# Designing a nanobody against a UPF0235 protein

The target was the UPF0235 protein ENS97_04660 from Limisphaerales, possibly just one domain of it.

Target sequence: MRPTGQASKSQPPLPPFIHSHPEGVLLNIKVQPRASRCGIDGVLGEELKIRVTAPPVDSAANQAVVELLSDYLDCPKNALAILRGQTAKHKVILVRGHSVSEVWNHLKAVL

Starting nanobody: DVQLQASGGGSVQAGGSLRLSCVASQNIYRFLGLGWYRQVPGSQRERVALIRGDRITYAGSVEGRFTISRDNAKNSIYLQMNNLKPEDSAVYYCRAIFRLFYWGQGTQVTVSS

Predicted complex (target, then binder):
């Protein structure tokens, strides 16, 4: 089945890893530590997979996640908070002061 | 895979100028961000200049003296460094933000008083 040629249609449904929040946007992510390079590794189920070079030691990996997301979302680090999963690979990140569409527009460019 | 090759470093007297170049192995028009960082031994790399879409930002210590630019046809970015100071001495790295983060090899800049 060929894809349609309708590039100007309404936006596709939002991915399952992005949710609105009263203070901004929530991202459900899964972190792969000790990777050879940092970056976005696609979507797995309901999570955005990201890779960091930092070891799985709490503060180092968490700092790397915040720095990576700050770079991709073009937002200051202090707009980002880890709400859940401080010590786990599955994390929930709050992106303060931004809309779902703003966050999605940055991420879809590399997905 | 994206490869970045930085060049143009060297030695210069304070007040002088240098132009750094970074050539990518593929088209750069799709990258989310392109920039220059520098590192003095024993310190973390610091951002010097970044192109993000239509926006350009500089570290405060280099603003007014350094200019980042890009040439998509040559898959290159540049850093024009004017009025160089001894504190600008460092290894300079180019960086690309795409699906992964890509770094070039360093090029040494040495500014003597």
């Amino acid at each position: 089945m060929r894809p349609t040629g309708q590039a100007s249609k309404s936006q596709p449904p939002l991915p399952p890893f992005i949710h609105s929040h009263p203070e901004g946007v929530l991202l459900n992510i899964k972190v792969q530590p000790r990777a050879s390079r940092c970056g976005i590794d696609g979507v797995l189920g309901e999570e955005l997979k990201i890779r960091v070079t930092a070891p799985p030691v709490d503060s180092a990996a968490n700092q790397a996640v915040v720095e990576l997301l700050s770079d991709y979302l073009d937002c200051p680090k202090n707009a980002l908070a880890i709400l859940r999963g401080q010590t786990a690979k599955h994390k929930v990140i709050l992106v303060r002061g931004h809309s779902v569409s703003e966050v999605w527009n940055h991420l879809k460019a590399v997905l | 895979d994206v490869q970045l090759q930085a060049s143009g470093g060297g030695s210069v007297q304070a007040g002088g100028s240098l132009r750094l170049s970074c050539v990518a192995s593929q088209n750069i028009y799709r990258f989310l961000g392109l920039g220059w960082y520098r590192q003095v031994p024993g310190s973390q790399r610091e951002r010097v200049a970044l192109i993000r879409g239509d926006r350009i930002t500089y570290a405060g210590s280099v603003e007014g003296r350094f200019t980042i630019s890009r040439d998509n046809a040559k898959n290159s970015i540049y850093l024009q460094m004017n009025n160089l100071k001894p504190e600008d001495s460092a290894v300079y790295y180019c960086r690309a933000i795409f699906r992964l983060f890509y770094w070039g090899q360093g090029t040494q800049v040495t500014v003597s008083s």

The target's site combined helical residues, including Leu68, Asp71, Tyr72, His106 and Val110, with strand residues Gly39 to Gly42 and Arg51, and loop residues such as Arg37, Cys38 and Asp74. The nanobody approached it with its three binding loops, CDR1 to CDR3, and some framework residues. Numbering runs sequentially along each chain rather than following an antibody scheme.

All structures and binding effects were evaluated by computer, and none was measured. Each step altered the binder and was compared with the best design so far.

## Step 1: Positions 55, 98 and 100

Replacing Arg55 with Lys in CDR2, and Phe98 with Pro and Leu100 with Ile in CDR3, was predicted to be very harmful. Originally, Arg55 formed a salt bridge with target Asp74, the Phe98 backbone hydrogen-bonded to target Tyr72, and Leu100 lay against target Arg37. The variant could not be placed reliably and was dropped. Proline restricts the backbone and may have distorted the loop, but its effect was not isolated.

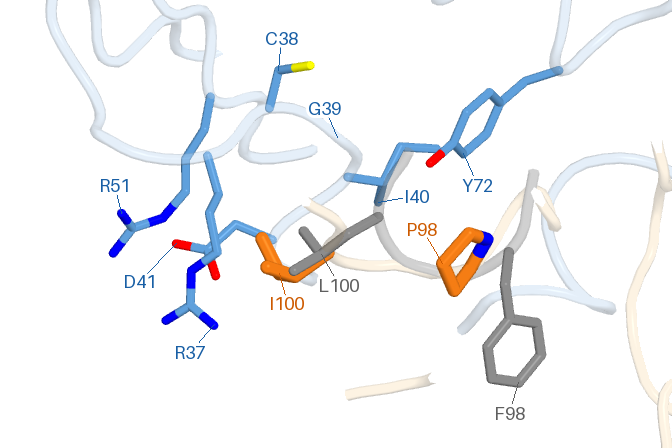
Leu100 to Ile and Phe98 to Pro near target Arg37 and Tyr72, with old side chains gray, new ones orange and target residues blue. The close-ups each come from a single predicted structure, whose polar contacts are dashed; only those that persist from model to model count as bonds in the text.

## Step 2: Positions 95 and 100

With Arg95 to Phe and Leu100 to Trp, both in CDR3, predicted binding improved greatly. Position 95 lost its salt bridge to target Asp71, and binder Tyr102 lost contact with target Arg37. However, where Leu100 had reached only Arg37, Trp100 also covered target Cys38, Gly39, Asp41 and Arg51. A broad, flat ring suits exposed backbone and arginine side chains, so it plausibly outweighed the losses. Both replacements were carried forward.

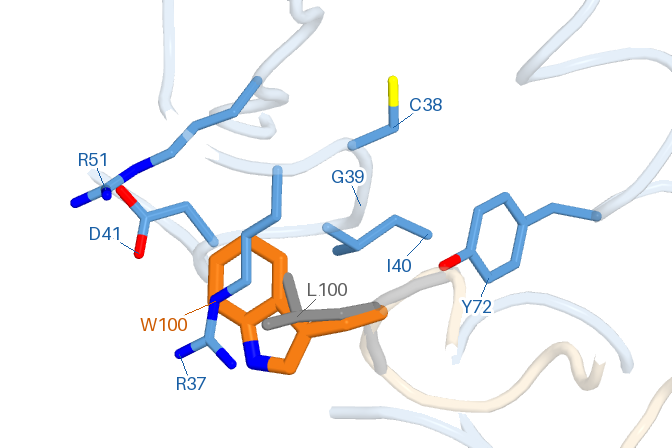
Leu100 to Trp beside target Arg37, Cys38, Gly39, Asp41 and Arg51.

## Step 3: Positions 99 and 101

Changing Arg99 to Asp and Phe101 to Asn in CDR3 made binding far less likely, by the model. The original residues made backbone-to-backbone hydrogen bonds with target Ile40 and Cys38, respectively, and the Phe101 ring rested against target Cys38, Leu68, Asp71 and Tyr72. No dependable pose emerged, and neither replacement was kept. An acid near target Asp41 and a small polar group on a largely nonpolar patch could both have contributed.

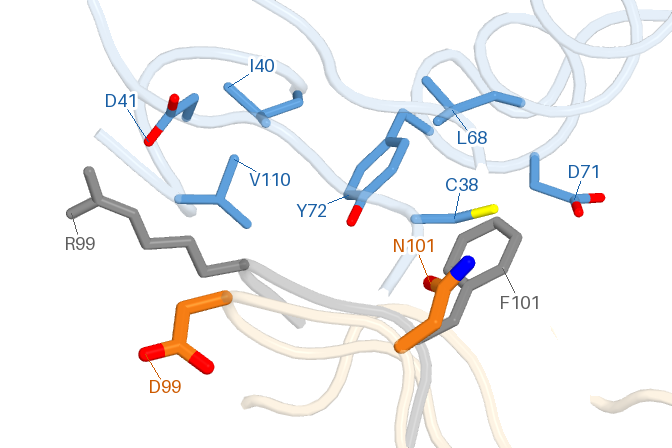
Phe101 to Asn and Arg99 to Asp, laid onto the earlier design's pose, near target Cys38, Ile40, Asp41 and Tyr72.

## Step 4: Position 55

Arg55 to Ser was predicted to weaken binding. The salt bridge to target Asp74 disappeared, and the short, neutral serine made no lasting contact in its place. This single replacement suggested that arginine's reach and charge were useful, and Arg55 stayed.

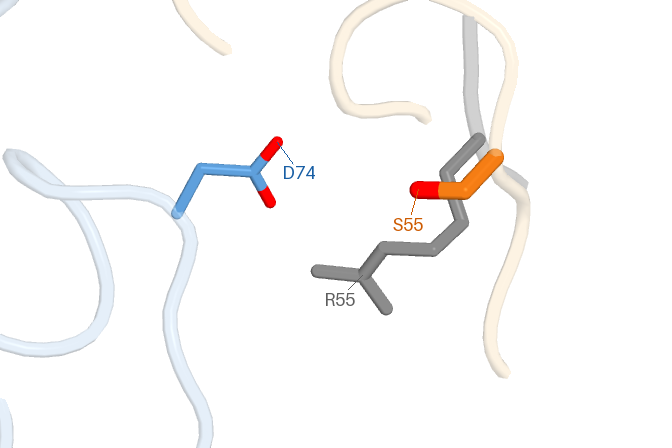
Arg55 to Ser beside target Asp74.

## Step 5: Positions 95, 97 and 98

The modelled interface improved after three CDR3 replacements: Phe95 to Arg, Ile97 to Leu and Phe98 to Gly. Arg95 regained the salt bridge to target Asp71, while Leu97 packed against target Asp71 and Tyr72 as isoleucine had. Gly98 gave up the ring's contact with target Val110 but retained the backbone hydrogen bond to Tyr72. The restored charge pair was a plausible contributor, although the three effects could not be separated. This became the best design so far.

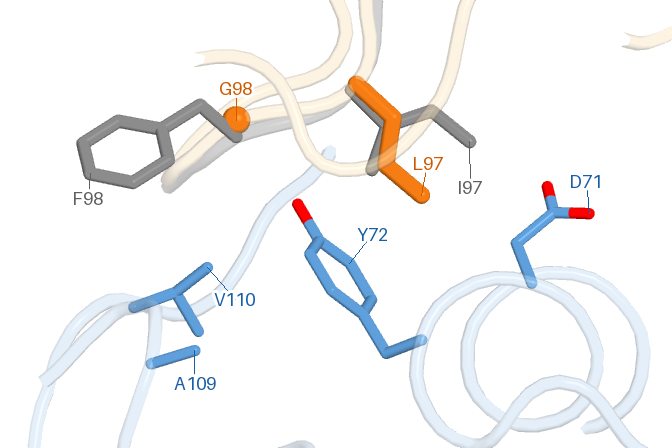
Ile97 to Leu and Phe98 to Gly near target Asp71, Tyr72 and Val110.

## Step 6: Positions 98 and 100

Gly98 to Val with Trp100 to Tyr sharply reduced predicted binding. No trustworthy pose remained to show what became of the Gly98 hydrogen bond or the broad Trp100 contact. Branched valine might have strained the loop, and tyrosine offers less ring surface than tryptophan. The pair was discarded.

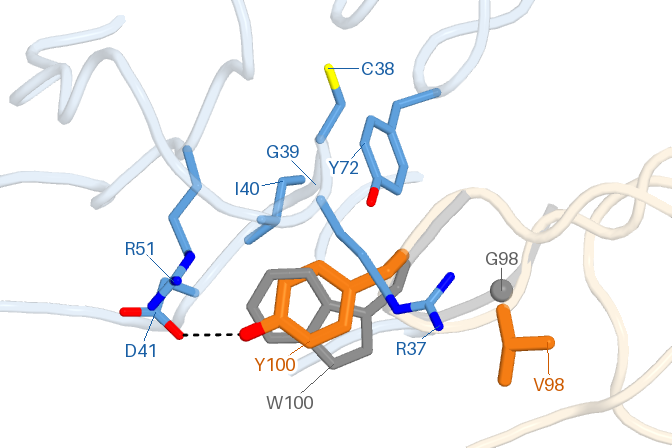
Trp100 to Tyr and Gly98 to Val near target Arg37, Arg51 and Tyr72.

## Step 7: Positions 32, 55 and 101

Leu32 to Ile in CDR1, Arg55 to Glu and Phe101 to Tyr left predicted binding essentially unchanged. Ile32 preserved leucine's packing against target Tyr72 and Val110. Glu55 exchanged a salt bridge for a like charge near target Asp74, while Tyr101 lost contact with target Leu68 but gained a hydrogen bond to Asp71. Gains and losses may have cancelled, though the tolerance of Glu55 was surprising after step 4. The variant was not adopted.

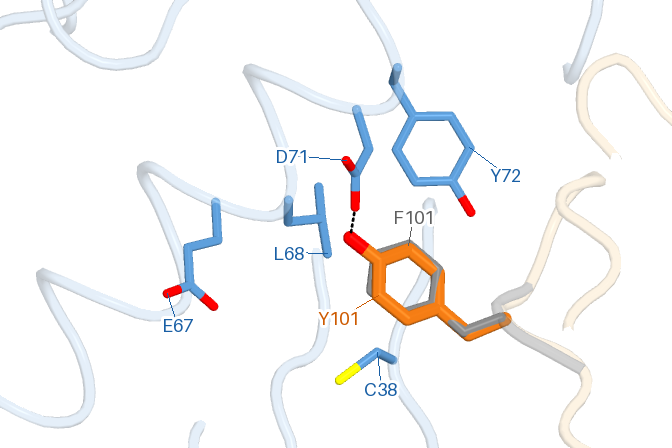
Phe101 to Tyr among target Cys38, Leu68, Asp71 and Tyr72.

## Step 8: Positions 97 and 98

Together, Leu97 to Val and Gly98 to Leu were predicted to be harmful. The shorter Val97 still reached target Tyr72 but no longer Asp71, and position 98 kept its backbone hydrogen bond. Binder Arg52 gained a salt bridge to target Asp74, apparently too little to compensate for reduced packing or a less flexible loop. Leu97 and Gly98 remained.

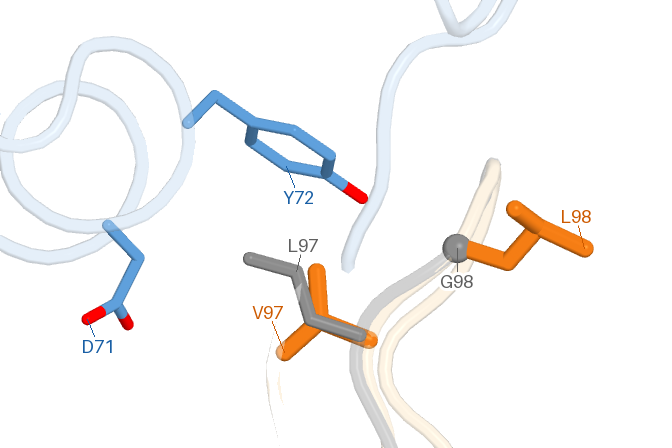
Leu97 to Val and Gly98 to Leu beside target Asp71 and Tyr72.

## Step 9: Positions 32, 95 and 99

After Leu32 to Ser, Arg95 to Lys and Arg99 to His, the modelled interface deteriorated badly. Ser32 lost target Tyr72 and only grazed Ala109 and Val110. Lys95 maintained the salt bridge to target Asp71. His99 retained its backbone bonds but lacked arginine's additional hydrogen bonds to the backbone of target Ile40 and Asp41, and binder Trp100 lost contact with Asp41. Losses on both sides of the site probably added up, and the set was rejected.

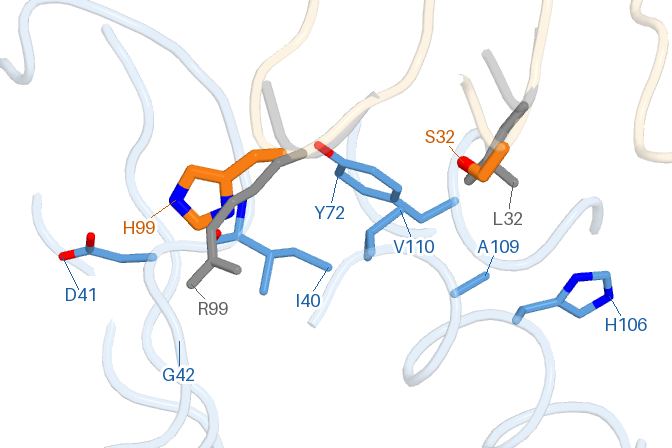
Arg99 to His and Leu32 to Ser near target Ile40, Asp41, Tyr72 and Val110.

## Step 10: Position 98

Gly98 to Ser lowered predicted binding. The backbone hydrogen bond to target Tyr72 survived, so the contacts did not explain the loss. Glycine may have allowed a more comfortable loop shape, although earlier designs had accommodated phenylalanine here. Gly98 was retained.

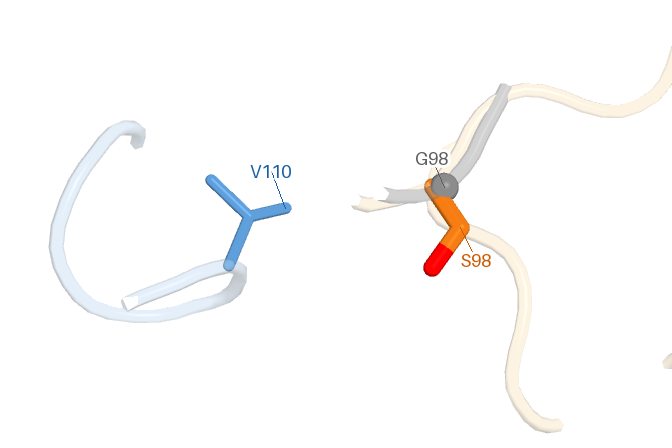
Gly98 to Ser near target Val110.

## Step 11: Positions 52, 95 and 101

Arg52 to Asn in CDR2, Arg95 to Tyr and Phe101 to Arg were predicted to weaken binding greatly. Asn52 still bonded to the backbone of target Asp71 but lost arginine's hydrogen bonds to target His106 and the Tyr72 backbone. Tyr95 offered Asp71 a hydrogen bond instead of a salt bridge. Arg101 formed salt bridges with target Glu67 and Asp71 but left Tyr72, and binder Tyr37 gained a hydrogen bond to Asp71. These new polar contacts apparently could not make up for those lost, and none of the replacements was kept.

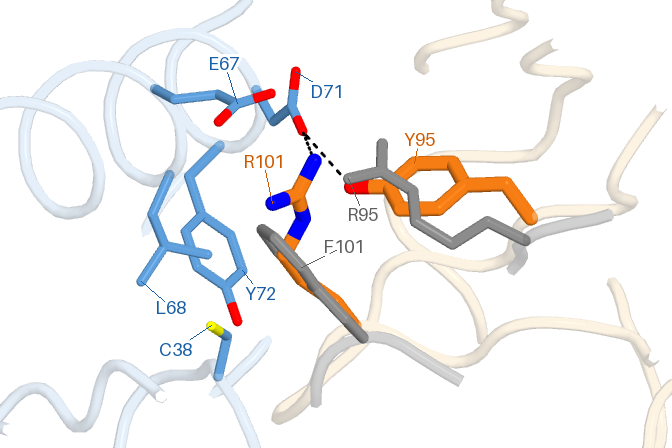
Phe101 to Arg and Arg95 to Tyr near target Glu67, Asp71 and Tyr72.

## Step 12: Positions 32, 97 and 101

A variant combining Leu32 to Val, Leu97 to Asp and Phe101 to Leu was much less likely to bind, by the model. Val32 reached target Val110 but not Tyr72. Asp97 made no stable contact, perhaps repelled by target Asp71. Leu101 kept most of the ring's contacts except Asp71, and binder Arg52 lost its bond to target His106. Thinner packing around Tyr72 was a likely cause, and the variant was set aside.

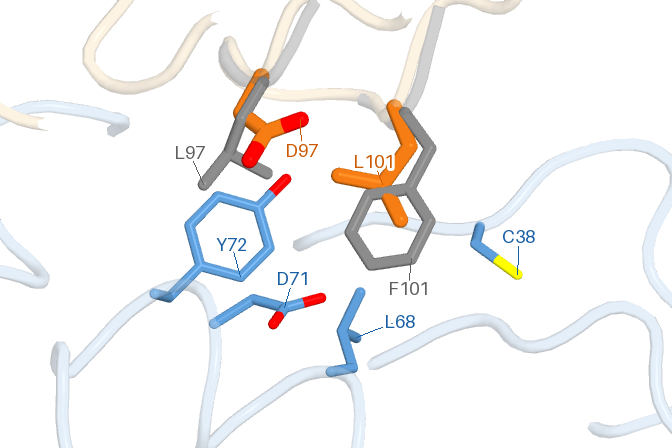
Phe101 to Leu and Leu97 to Asp among target Cys38, Leu68, Asp71 and Tyr72.

## Step 13: Positions 52, 98 and 99

Predicted binding fell steeply with Arg52 to Lys, Gly98 to Ile and Arg99 to Pro. The model found no convincing pose, and all three were dropped. Proline lacks a backbone NH and may have disrupted the pairing with target Ile40, but the loss of glycine's flexibility or of Arg52's several hydrogen bonds could also have mattered.

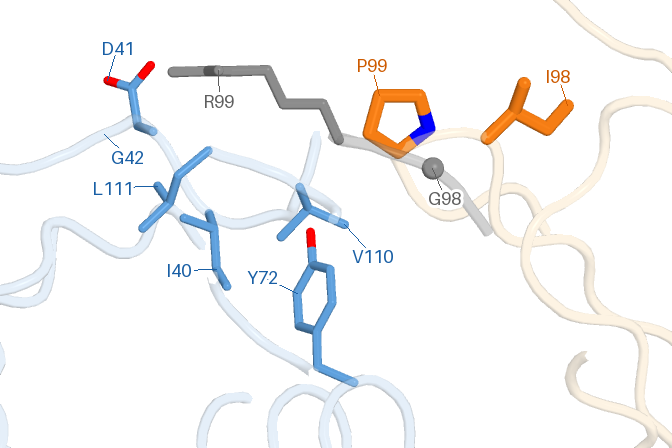
Arg99 to Pro and Gly98 to Ile near target Ile40, Asp41 and Tyr72.

## Step 14: Position 32

Leu32 to Ala was predicted to be very harmful. Leucine had packed against both target Tyr72 and Val110, whereas alanine merely brushed Val110. Together with the serine, valine and isoleucine variants, this suggested a need for a hydrophobic side chain large enough to span both. Leu32 stayed.

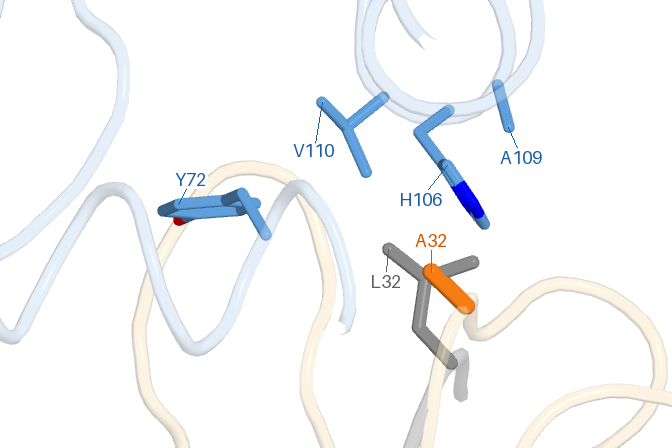
Leu32 to Ala near target Tyr72 and Val110.

## Step 15: Position 101

Phe101 to Ile was predicted to be harmless, though it offered no clear gain. Isoleucine lost target Leu68 and Asp71 but kept the backbone bond to Cys38 and the packing against Cys38 and Tyr72. An aromatic ring therefore seemed dispensable if those contacts survived. The best design so far kept Phe101.

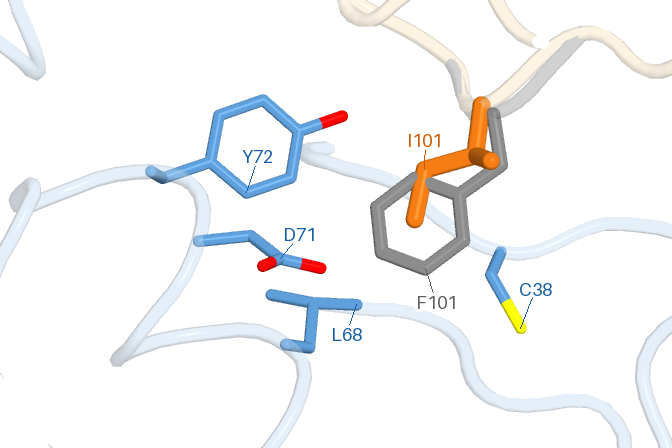
Phe101 to Ile among target Cys38, Leu68, Asp71 and Tyr72.

## Step 16: Positions 52 and 101

The modelled interface deteriorated greatly with Arg52 to Pro and Phe101 to Val. Pro52 lost all of arginine's hydrogen bonds and scarcely reached target Asp74. Val101 held on to target Cys38 alone, missing the Tyr72 contact that isoleucine had preserved. Either loss could have been costly, and the pair was rejected.

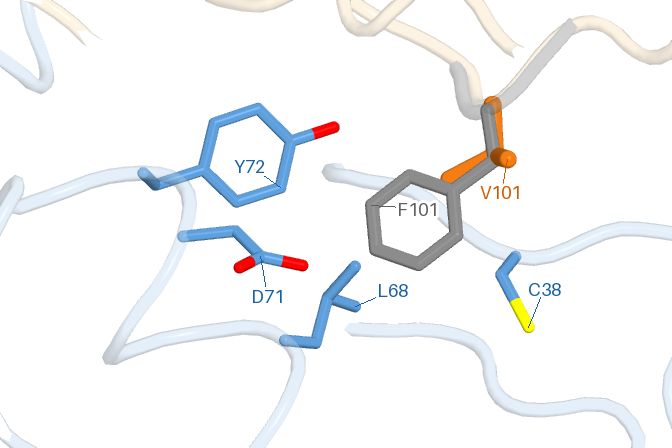
Phe101 to Val near target Cys38, Leu68, Asp71 and Tyr72.

## Step 17: Position 97

Leu97 to Tyr strongly reduced predicted binding. Despite its greater size, tyrosine contacted only target Asp71 and lost Tyr72. Its rigid ring probably fitted this space less well than leucine, which was retained.

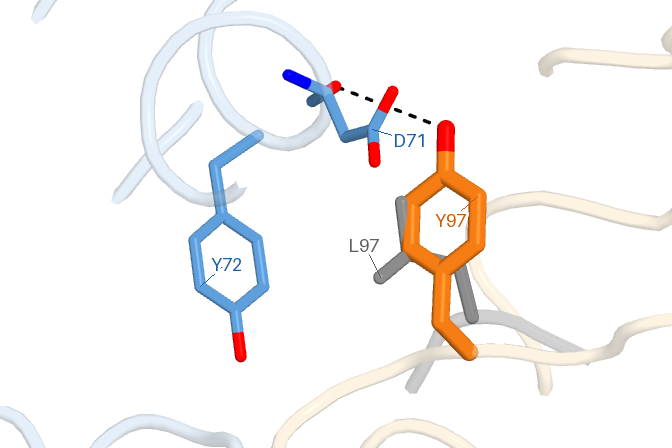
Leu97 to Tyr beside target Asp71 and Tyr72.

## Step 18: Position 33

Gly33 to Asp in CDR1 was predicted to be helpful. Glycine had made no persistent contact, and aspartate only grazed target Asp71, which carries the same charge. Direct contacts thus did not explain the gain; an effect on the binder's own loops or nearby arginines was possible. This became the best design so far.

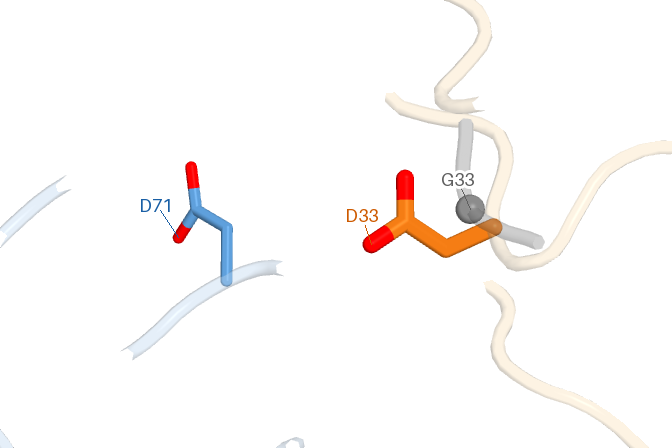
Gly33 to Asp near target Asp71.

## Step 19: Positions 97, 99 and 100

Leu97 to Tyr, Arg99 to Gly and Trp100 to Lys made binding far less likely, by the model. The binder took a different pose, in which Tyr97 packed against target Cys38, Gly39, Leu68, Asp71 and Tyr72 and hydrogen-bonded to Asp71. Gly99 and Lys100 made only glancing contacts, losing the bonds to target Ile40 and Asp41 and the broad ring packing. One well-surrounded residue apparently could not substitute for both, and the variant was discarded.

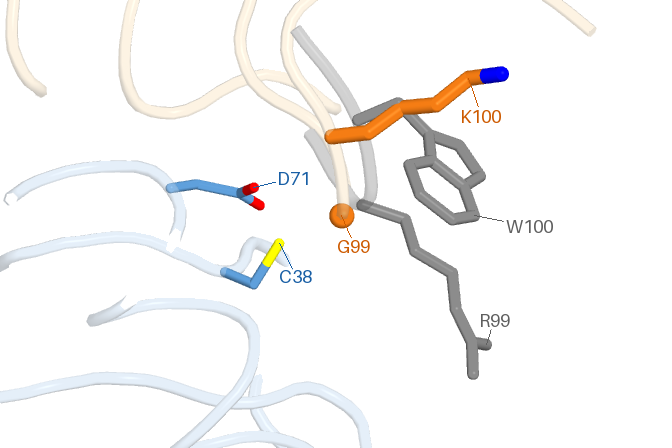
Arg99 to Gly and Trp100 to Lys near target Cys38 and Asp71, with the old binder laid onto the new pose.

## The resulting design

The best design overall came from step 18. It differed from the start by Gly33 to Asp, Ile97 to Leu, Phe98 to Gly and Leu100 to Trp. Its interface was modelled with confidence, and its predicted binding was greatly improved.

Final sequence: DVQLQASGGGSVQAGGSLRLSCVASQNIYRFLDLGWYRQVPGSQRERVALIRGDRITYAGSVEGRFTISRDNAKNSIYLQMNNLKPEDSAVYYCRALGRWFYWGQGTQVTVSS

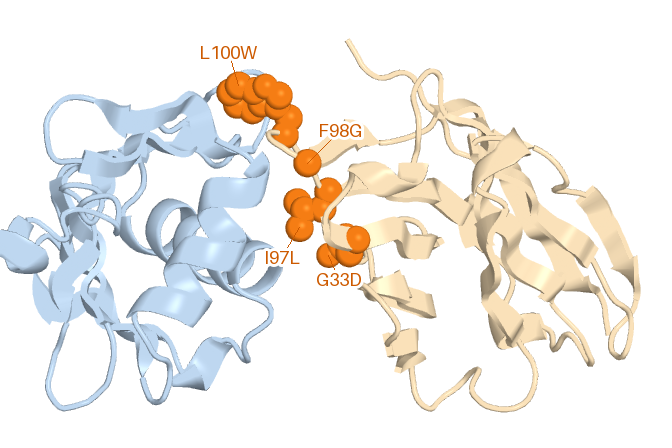
The whole final complex, with the target pale blue, the binder pale orange and side chains that differ from the start as orange spheres.

## What this target wants from a binder

The predictions favored hydrophobic packing around target Tyr72: leucine, or possibly isoleucine, at binder position 32, leucine at 97, and phenylalanine or isoleucine at 101. Along target Arg37 to Asp41, they favored backbone pairing through binder positions 99 and 101, with Arg99 adding hydrogen bonds and Trp100 supplying a broad ring. Glycine was preferred at 98, and aspartate at 33 for reasons that remained unclear.

Target Asp71 and Asp74 were met by binder Arg47, Arg95 and Arg55, while binder Arg52 bonded to the target's backbone and His106. Framework Arg47 and Asp1, which paired with target Arg37, were never varied, and the evidence on charge at 55 was mixed.

The predictions argued against small side chains at 32, tyrosine at 97, and serine at 55 or 98. Prolines at 52, 98 or 99 and acids at 97 or 99 also warranted caution, although they appeared only alongside other replacements.